# Reading a nanobody interface, one replacement at a time

The target is a T9SS type A sorting domain-containing protein from Paramuribaculum intestinale, possibly a single domain of it: MPDIMVGEGMLTLNAATGKSETFHIYGITGQLIKRLEIKAGDSAQLELQRGVYIVKCSHWARKIMVK

The starting binder is a nanobody: QVQLQESGGGLVQPGGSLRLSCAASGFTSSDALMSWVRQAPGEGREWVSDIFVLIGATFYADSVKGRFTIARDNVKNTLYLLMDSLKSDDTAVYYCARVDLDSDLDRPGKFHWGQGTQVTVSS

Predicted complex (target, then binder):
Amino acid sequence: MPDIMVGEGMLTLNAATGKSETFHIYGITGQLIKRLEIKAGDSAQLELQRGVYIVKCSHWARKIMVK
Amino acid sequence: QVQLQESGGGLVQPGGSLRLSCAASGFTSSDALMSWVRQAPGEGREWVSDIFVLIGATFYADSVKGRFTIARDNVKNTLYLLMDSLKSDDTAVYYCARVDLDSDLDRPGKFHWGQGTQVTVSS
């Protein structure tokens, strides 16, 4: 299962073992902030301004708050 | 029970057009993200387009920008994908997907998927 971790000013994105993952990060009005392809089992970190975002992957979408 | 059912696929010549439909039933939330995703034989799923149901914002993969249009009829509760200038590379099963966004910040929503509709662009 793809996973994320929300930190201060940042978002860590984890692809599941054995499957590459594409994450979409949208702003509060639905604007596309970033699209990232992450190879199976890898992680990436994204610096984000304080705010609310929607993170979407192949399995779920989730509202998050970056402080 | 919630359901998504795609239709409108078929065989079309390069340069042709198709309109896909996705009928949604049983969903009670008004705030959702809906998507079209496609899968060609022997390949993984490829995201095509998103729409935020409530605010109407739309997004497209680079491979389909300018050729495909996502639209929704709120009265019929139906999502559309209008496909123009079709190419052989567009041959795939097209899936409709929906995730509700009404949940609290700590609760991720899972996508609900339709069964797919086949689009074949003959070369």

The site spans target strands and their adjoining loops. The binder's CDR2 loop lies over target Tyr26 and the stretch from Thr29 to Leu32, while CDR3 follows target Trp60 to Ile64. Numbering runs sequentially along each chain, not by an antibody scheme.

All structures and binding changes here are computed, not measured. Each mutant is built from and compared with the current lead, the best binder so far.

## The aromatic contacts of CDR2 and CDR3

What happens on changing Phe111 to Tyr in CDR3? The mutant ranks about the same, and the starting design stays. Both rings rest against target Lys56 and Trp60. Tyrosine also reaches target His59, with no evident benefit.

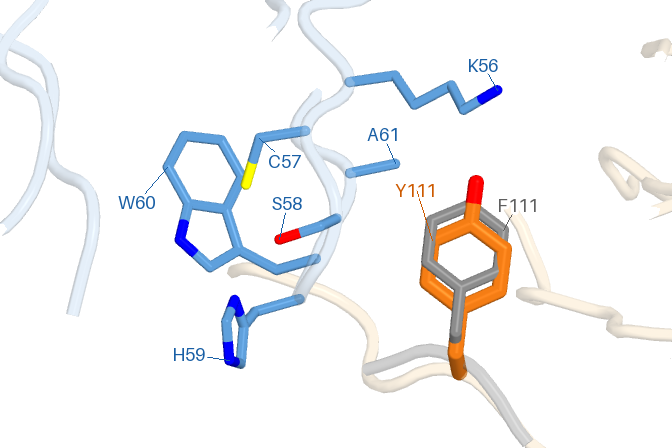
Phe111 to Tyr, with the old side chain gray, the new one orange and target residues, including Lys56, His59 and Trp60, blue. Throughout, dashed lines are the polar contacts of just the one model drawn; the text goes by what most predictions agree on, which may be fewer bonds.

How does Phe59 to Leu fare in CDR2? Predicted binding is stronger, and this becomes the current lead. Leucine keeps the contacts with target Tyr26 and Leu32 but gives up Gly30 and Gln31. A smaller hydrophobic group may fit more comfortably, though the contacts alone do not explain the gain.

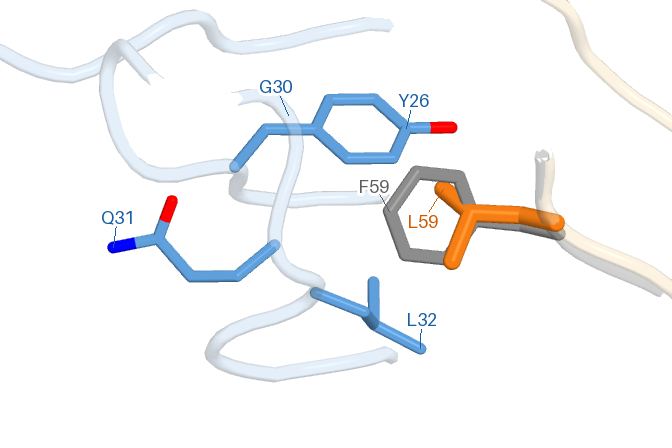
Phe59 to Leu beside target Tyr26, Gly30, Gln31 and Leu32.

What about Ile55 to Thr in CDR2 together with Phe111 to Asp? The pair ranks lower. Ile55 lay against target Thr29, and Phe111 against target Lys56 and Trp60, but the mutant cannot be placed reliably. Trading a ring for a small charged group could cost packing, although the two effects are not separated here.

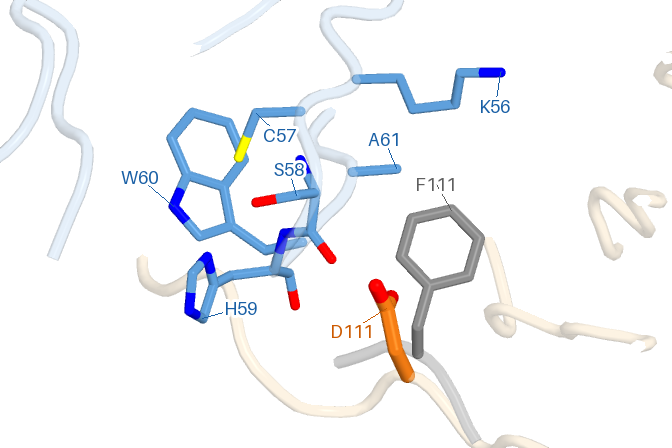
Phe111 to Asp, laid onto the earlier design's pose near target Lys56, His59 and Trp60.

## CDR3 along the target strand

Does Gly109 to Ala in CDR3 make a difference? Predicted binding hardly moves, so glycine stays. Either residue forms a hydrogen bond with target Ala61 that joins the two backbones and needs no side chain.

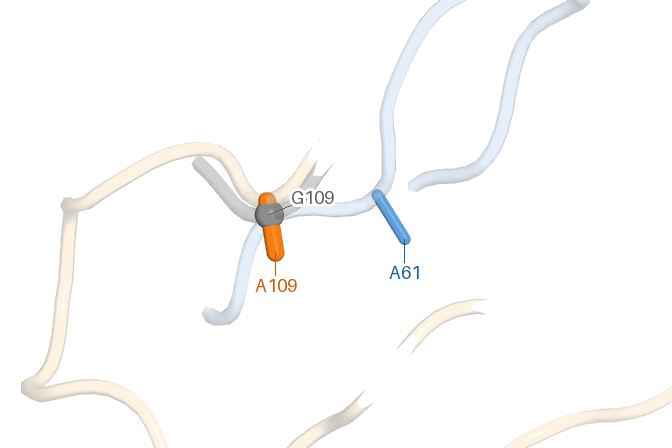
Gly109 to Ala next to target Ala61.

What follows from Ser103 to Asp plus Pro108 to Tyr, both in CDR3? This mutant ranks far higher and takes over as the current lead. Where serine only grazed target Lys63, aspartate forms a salt bridge. Tyrosine keeps proline's contacts with target Trp60 and Arg62, extends to Asp3 and Ile4, and hydrogen bonds to Arg62 and the Ile4 backbone. Charge pairing and broader packing may both contribute.

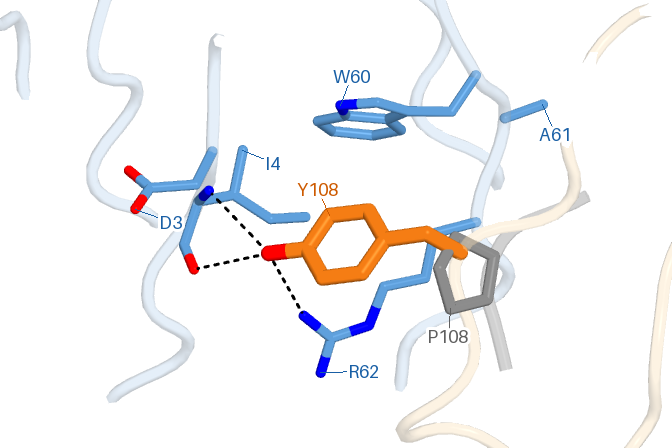
Pro108 to Tyr among target Asp3, Ile4, Trp60 and Arg62.

How do Ile55 to Val and Asp103 to Lys fare together? Predicted binding is far weaker. The shorter valine only brushes target Ile28 and Thr29, and lysine finds no stable partner in place of the salt bridge to target Lys63. Repulsion between like charges is plausible, but lost packing may matter too.

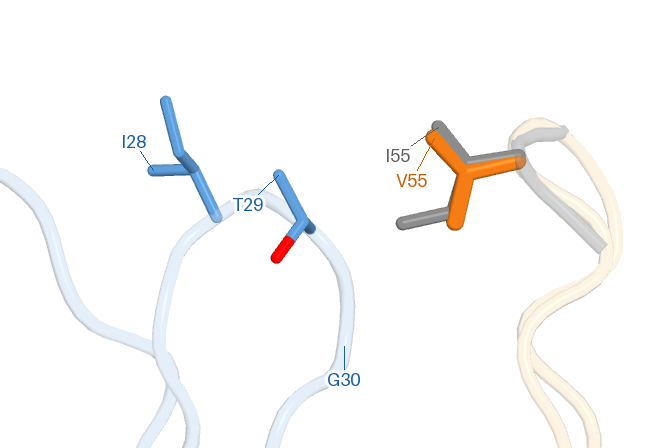
Ile55 to Val beside target Ile28, Thr29 and Gly30.

What does Gly109 to Ala do now that its neighbor is tyrosine? The ranking is again about level, and glycine is retained. The backbone bond to target Ala61 holds while other contacts shift: target Lys63 gains a backbone bond with binder Asp106 and loses its salt bridge with binder Asp31.

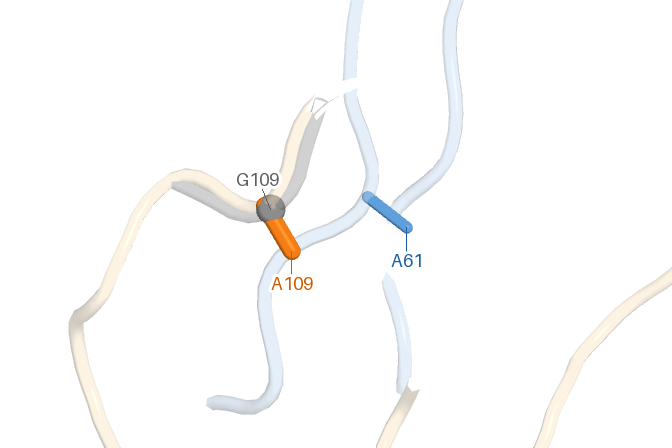
Gly109 to Ala, shown with target Ala61.

## The target's Gly30 loop and its lysines

What if Ala57 to Asn in CDR2 accompanies Gly109 to Ile? The mutant ranks lower. Binder position 57 still touches target Gly30, and position 109 still bonds to target Ala61. Added bulk at either site might strain the fit, but the contacts show no clear cause.

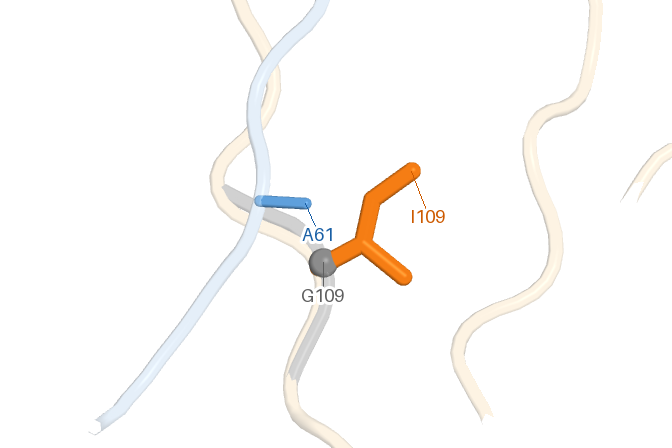
Gly109 to Ile next to target Ala61.

And Ala57 to Ile on its own? Predicted binding becomes much weaker. Isoleucine meets target Gly30 as alanine did, while binder Tyr108 loses its hold on target Asp3 and Ile4. One possibility is that the branched side chain needs more room and nudges the whole binder.

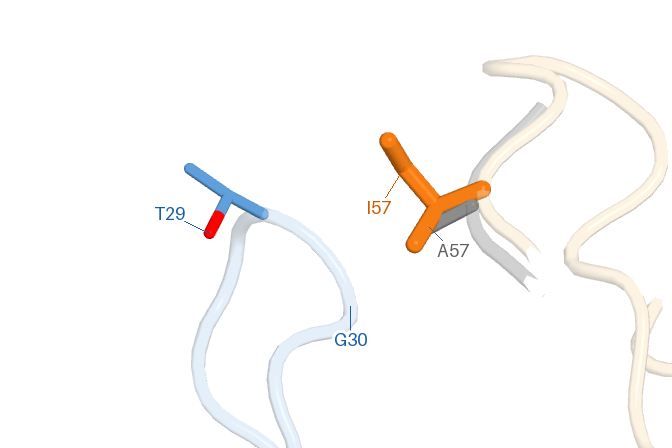
Ala57 to Ile beside target Thr29 and Gly30.

What is the effect of Asp102 to Ala in CDR3? It ranks far lower. Aspartate scarcely met target Lys63, and alanine even gains a backbone hydrogen bond to it. However, binder Phe52, Leu105 and Tyr108 lose contacts with target Ile54, Arg62 and Asp3, respectively. The aspartate may help shape CDR3 or complement the positive charge nearby.

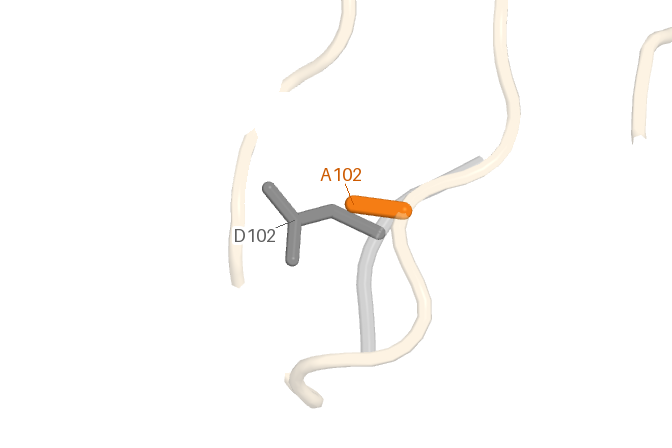
Asp102 to Ala, with no target residue close enough to be drawn.

How does CDR2 respond to Asp50 to Ser with Phe52 to Asn? Predicted binding is far weaker, and no dependable pose emerges. Asp50 supplied a hydrogen bond to target Tyr26 and a salt bridge to Lys56, while Phe52 covered target Tyr26, Gly30 and Ile54. Small neutral polar groups probably cannot stand in for the charge and the ring, though either loss could dominate.

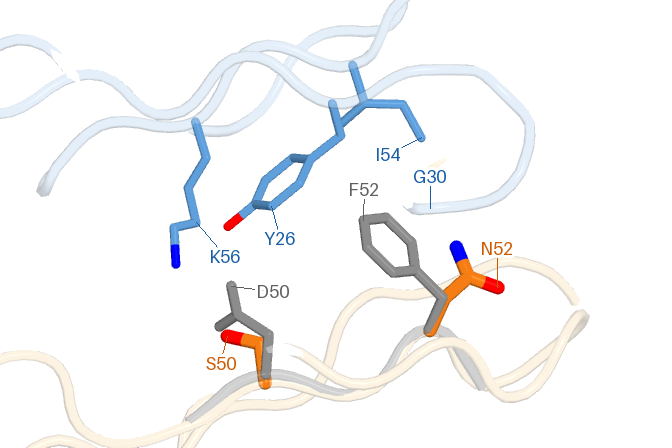
Asp50 to Ser and Phe52 to Asn, laid onto the earlier design's pose near target Tyr26, Gly30, Ile54 and Lys56.

## Around target Trp60 and Thr29

What comes of Tyr108 to Phe, which removes only a hydroxyl? The mutant ranks far lower. The ring still lies against target Trp60 and Arg62, but the hydrogen bonds to Arg62 and Ile4 disappear, along with the packing against Asp3 and Ile4. The hydroxyl appears to help anchor the ring.

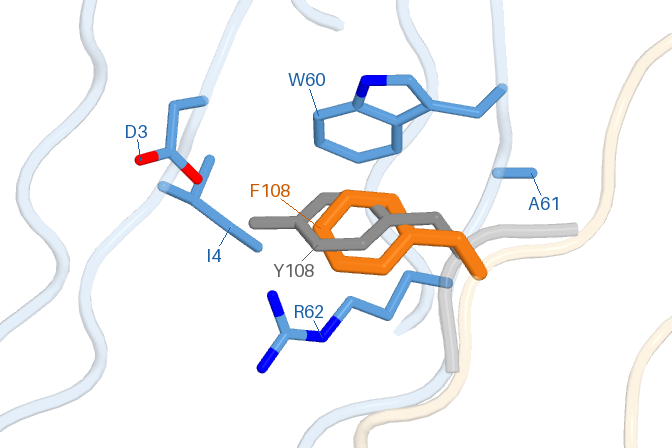
Tyr108 to Phe among target Asp3, Ile4, Trp60 and Arg62.

Where does Ile55 to Phe, combined with Arg107 to Phe in CDR3, leave the binder? Predicted binding is about the same, and neither replacement is kept. Binder position 55 still rests on target Thr29, and position 107 still only skims target Ala61 and Arg62. Binder Tyr108 lets go of target Asp3 and Ile4, perhaps offset by added packing from binder Asp50 and Leu59.

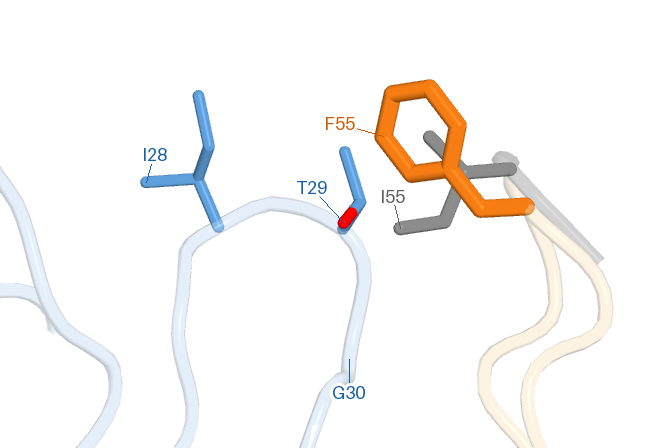
Ile55 to Phe beside target Ile28, Thr29 and Gly30.

How does Tyr108 to Gly compare? It ranks far below the current lead. With no side chain, the position loses tyrosine's packing and hydrogen bonds and merely grazes target Ala61 and Arg62. Binder Asp106 also loses its salt bridge to target Arg62, possibly because glycine loosens the loop.

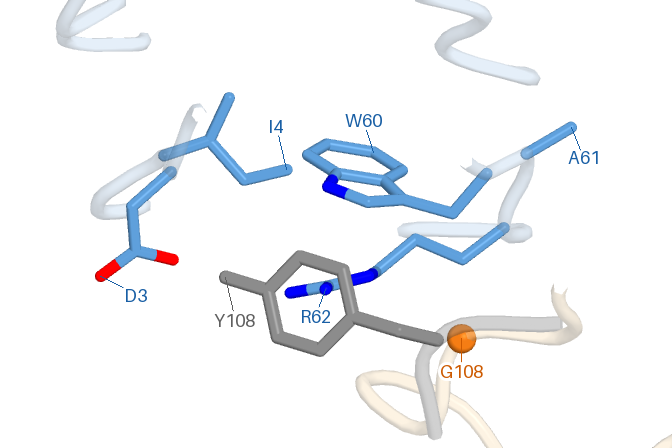
Tyr108 to Gly with target Asp3, Ile4, Trp60, Ala61 and Arg62.

What does Phe111 to Tyr do in the current lead? This time predicted binding is far weaker. The ring stays on target Lys56 and Trp60, its packing against His59 gives way to a backbone bond, and binder Tyr108 parts from target Asp3 and Ile4. That last loss was tolerated in another mutant, so it is an incomplete explanation. A replacement that is neutral in one design can be costly in another.

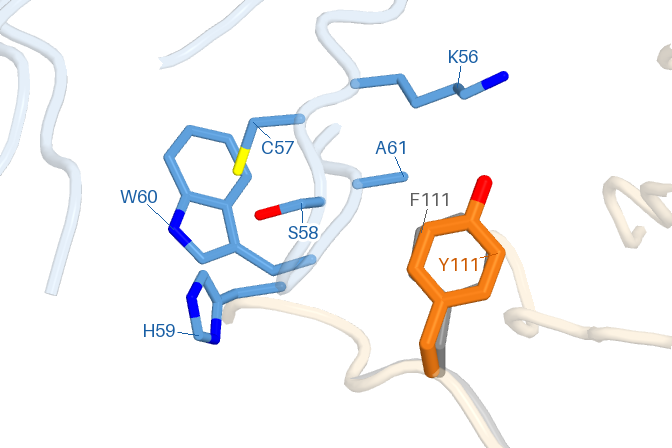
Phe111 to Tyr near target Lys56, His59 and Trp60.

What about Ala57 to Val? The mutant ranks lower. Contact with target Gly30 persists, while binder Tyr108 slips off target Asp3. Every mutant with a larger residue at position 57 has fallen behind, suggesting little spare room against the target's backbone.

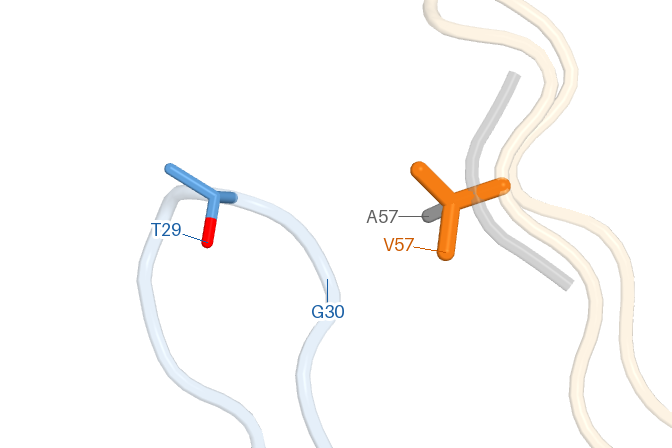
Ala57 to Val beside target Thr29 and Gly30.

How does the binder take Tyr108 to Gln? Predicted binding is much weaker. Of tyrosine's partners, only target Trp60 remains. Glutamine can form hydrogen bonds but makes none with the target here, which suggests that the polar group needs the reach and rigidity of a ring.

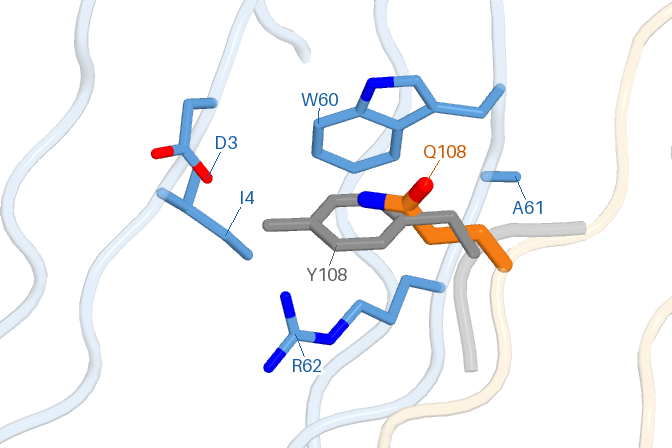
Tyr108 to Gln among target Asp3, Ile4, Trp60 and Arg62.

What happens with Ile55 to Thr alone? It ranks higher and becomes the current lead. Threonine preserves the packing against target Thr29 and adds a hydrogen bond to its backbone, a plausible source of the gain. Binder Leu33 also picks up target Tyr26. This points to Phe111 to Asp as the likelier liability in the earlier pairing, although the surrounding sequence has since changed.

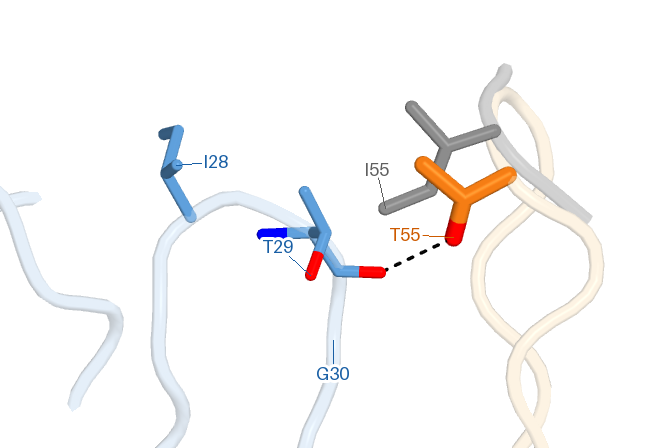
Ile55 to Thr beside target Ile28, Thr29 and Gly30.

## CDR3 over target Ile54

What does Leu101 to His do in CDR3? The mutant ranks far lower, so leucine stays. Leucine sat against target Ile54, whereas the histidine mutant has no reliable placement to inspect. A polar ring is probably a poor match for that hydrophobic side chain.

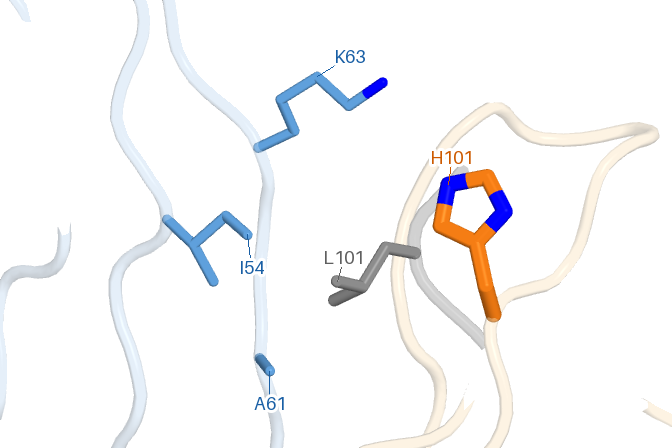
Leu101 to His near target Ile54, Ala61 and Lys63.

## The whole interface

The best design carries Ile55 to Thr, Phe59 to Leu, Ser103 to Asp and Pro108 to Tyr. It ranks far higher than the start, and its interface is predicted with confidence.

Its sequence is: QVQLQESGGGLVQPGGSLRLSCAASGFTSSDALMSWVRQAPGEGREWVSDIFVLTGATLYADSVKGRFTIARDNVKNTLYLLMDSLKSDDTAVYYCARVDLDDDLDRYGKFHWGQGTQVTVSS

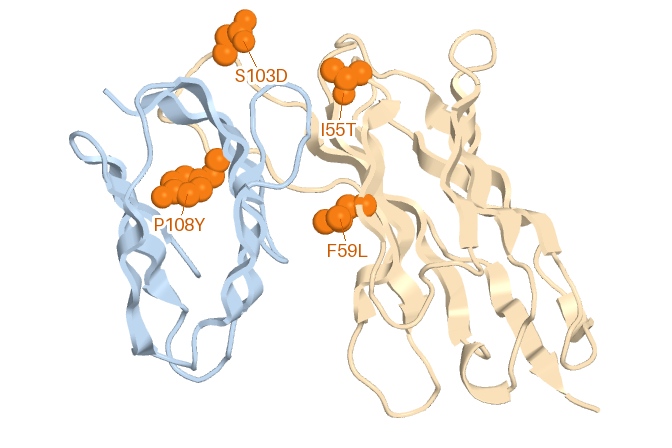
The final complex, with the target pale blue, the binder pale orange and side chains that differ from the start as orange spheres.

In the binder's CDR3, the predictions favor tyrosine at 108, offering both a ring and a hydroxyl near target Ile4, Trp60 and Arg62. They also favor acidic residues around target Arg62 and Lys63. Binder Asp103 and Asp106 form salt bridges there, though neither is tested alone, and Asp102 matters despite little direct contact. Hydrophobic Leu101 and Phe111 are worth keeping, while position 109 accepts glycine or alanine.

In CDR2, the predictions favor threonine at 55 for the target's Thr29 backbone, a small alanine at 57 and leucine at 59. They support keeping Asp50 and Phe52 together over target Tyr26, Ile54 and Lys56.

The changes they disfavor on the binder are extra bulk at 57, histidine at 101, alanine at 102 and loss of the tyrosine at 108. Tyrosine at 111 is neutral at best, and paired replacements suggest avoiding a positive charge at 103 or a negative one at 111.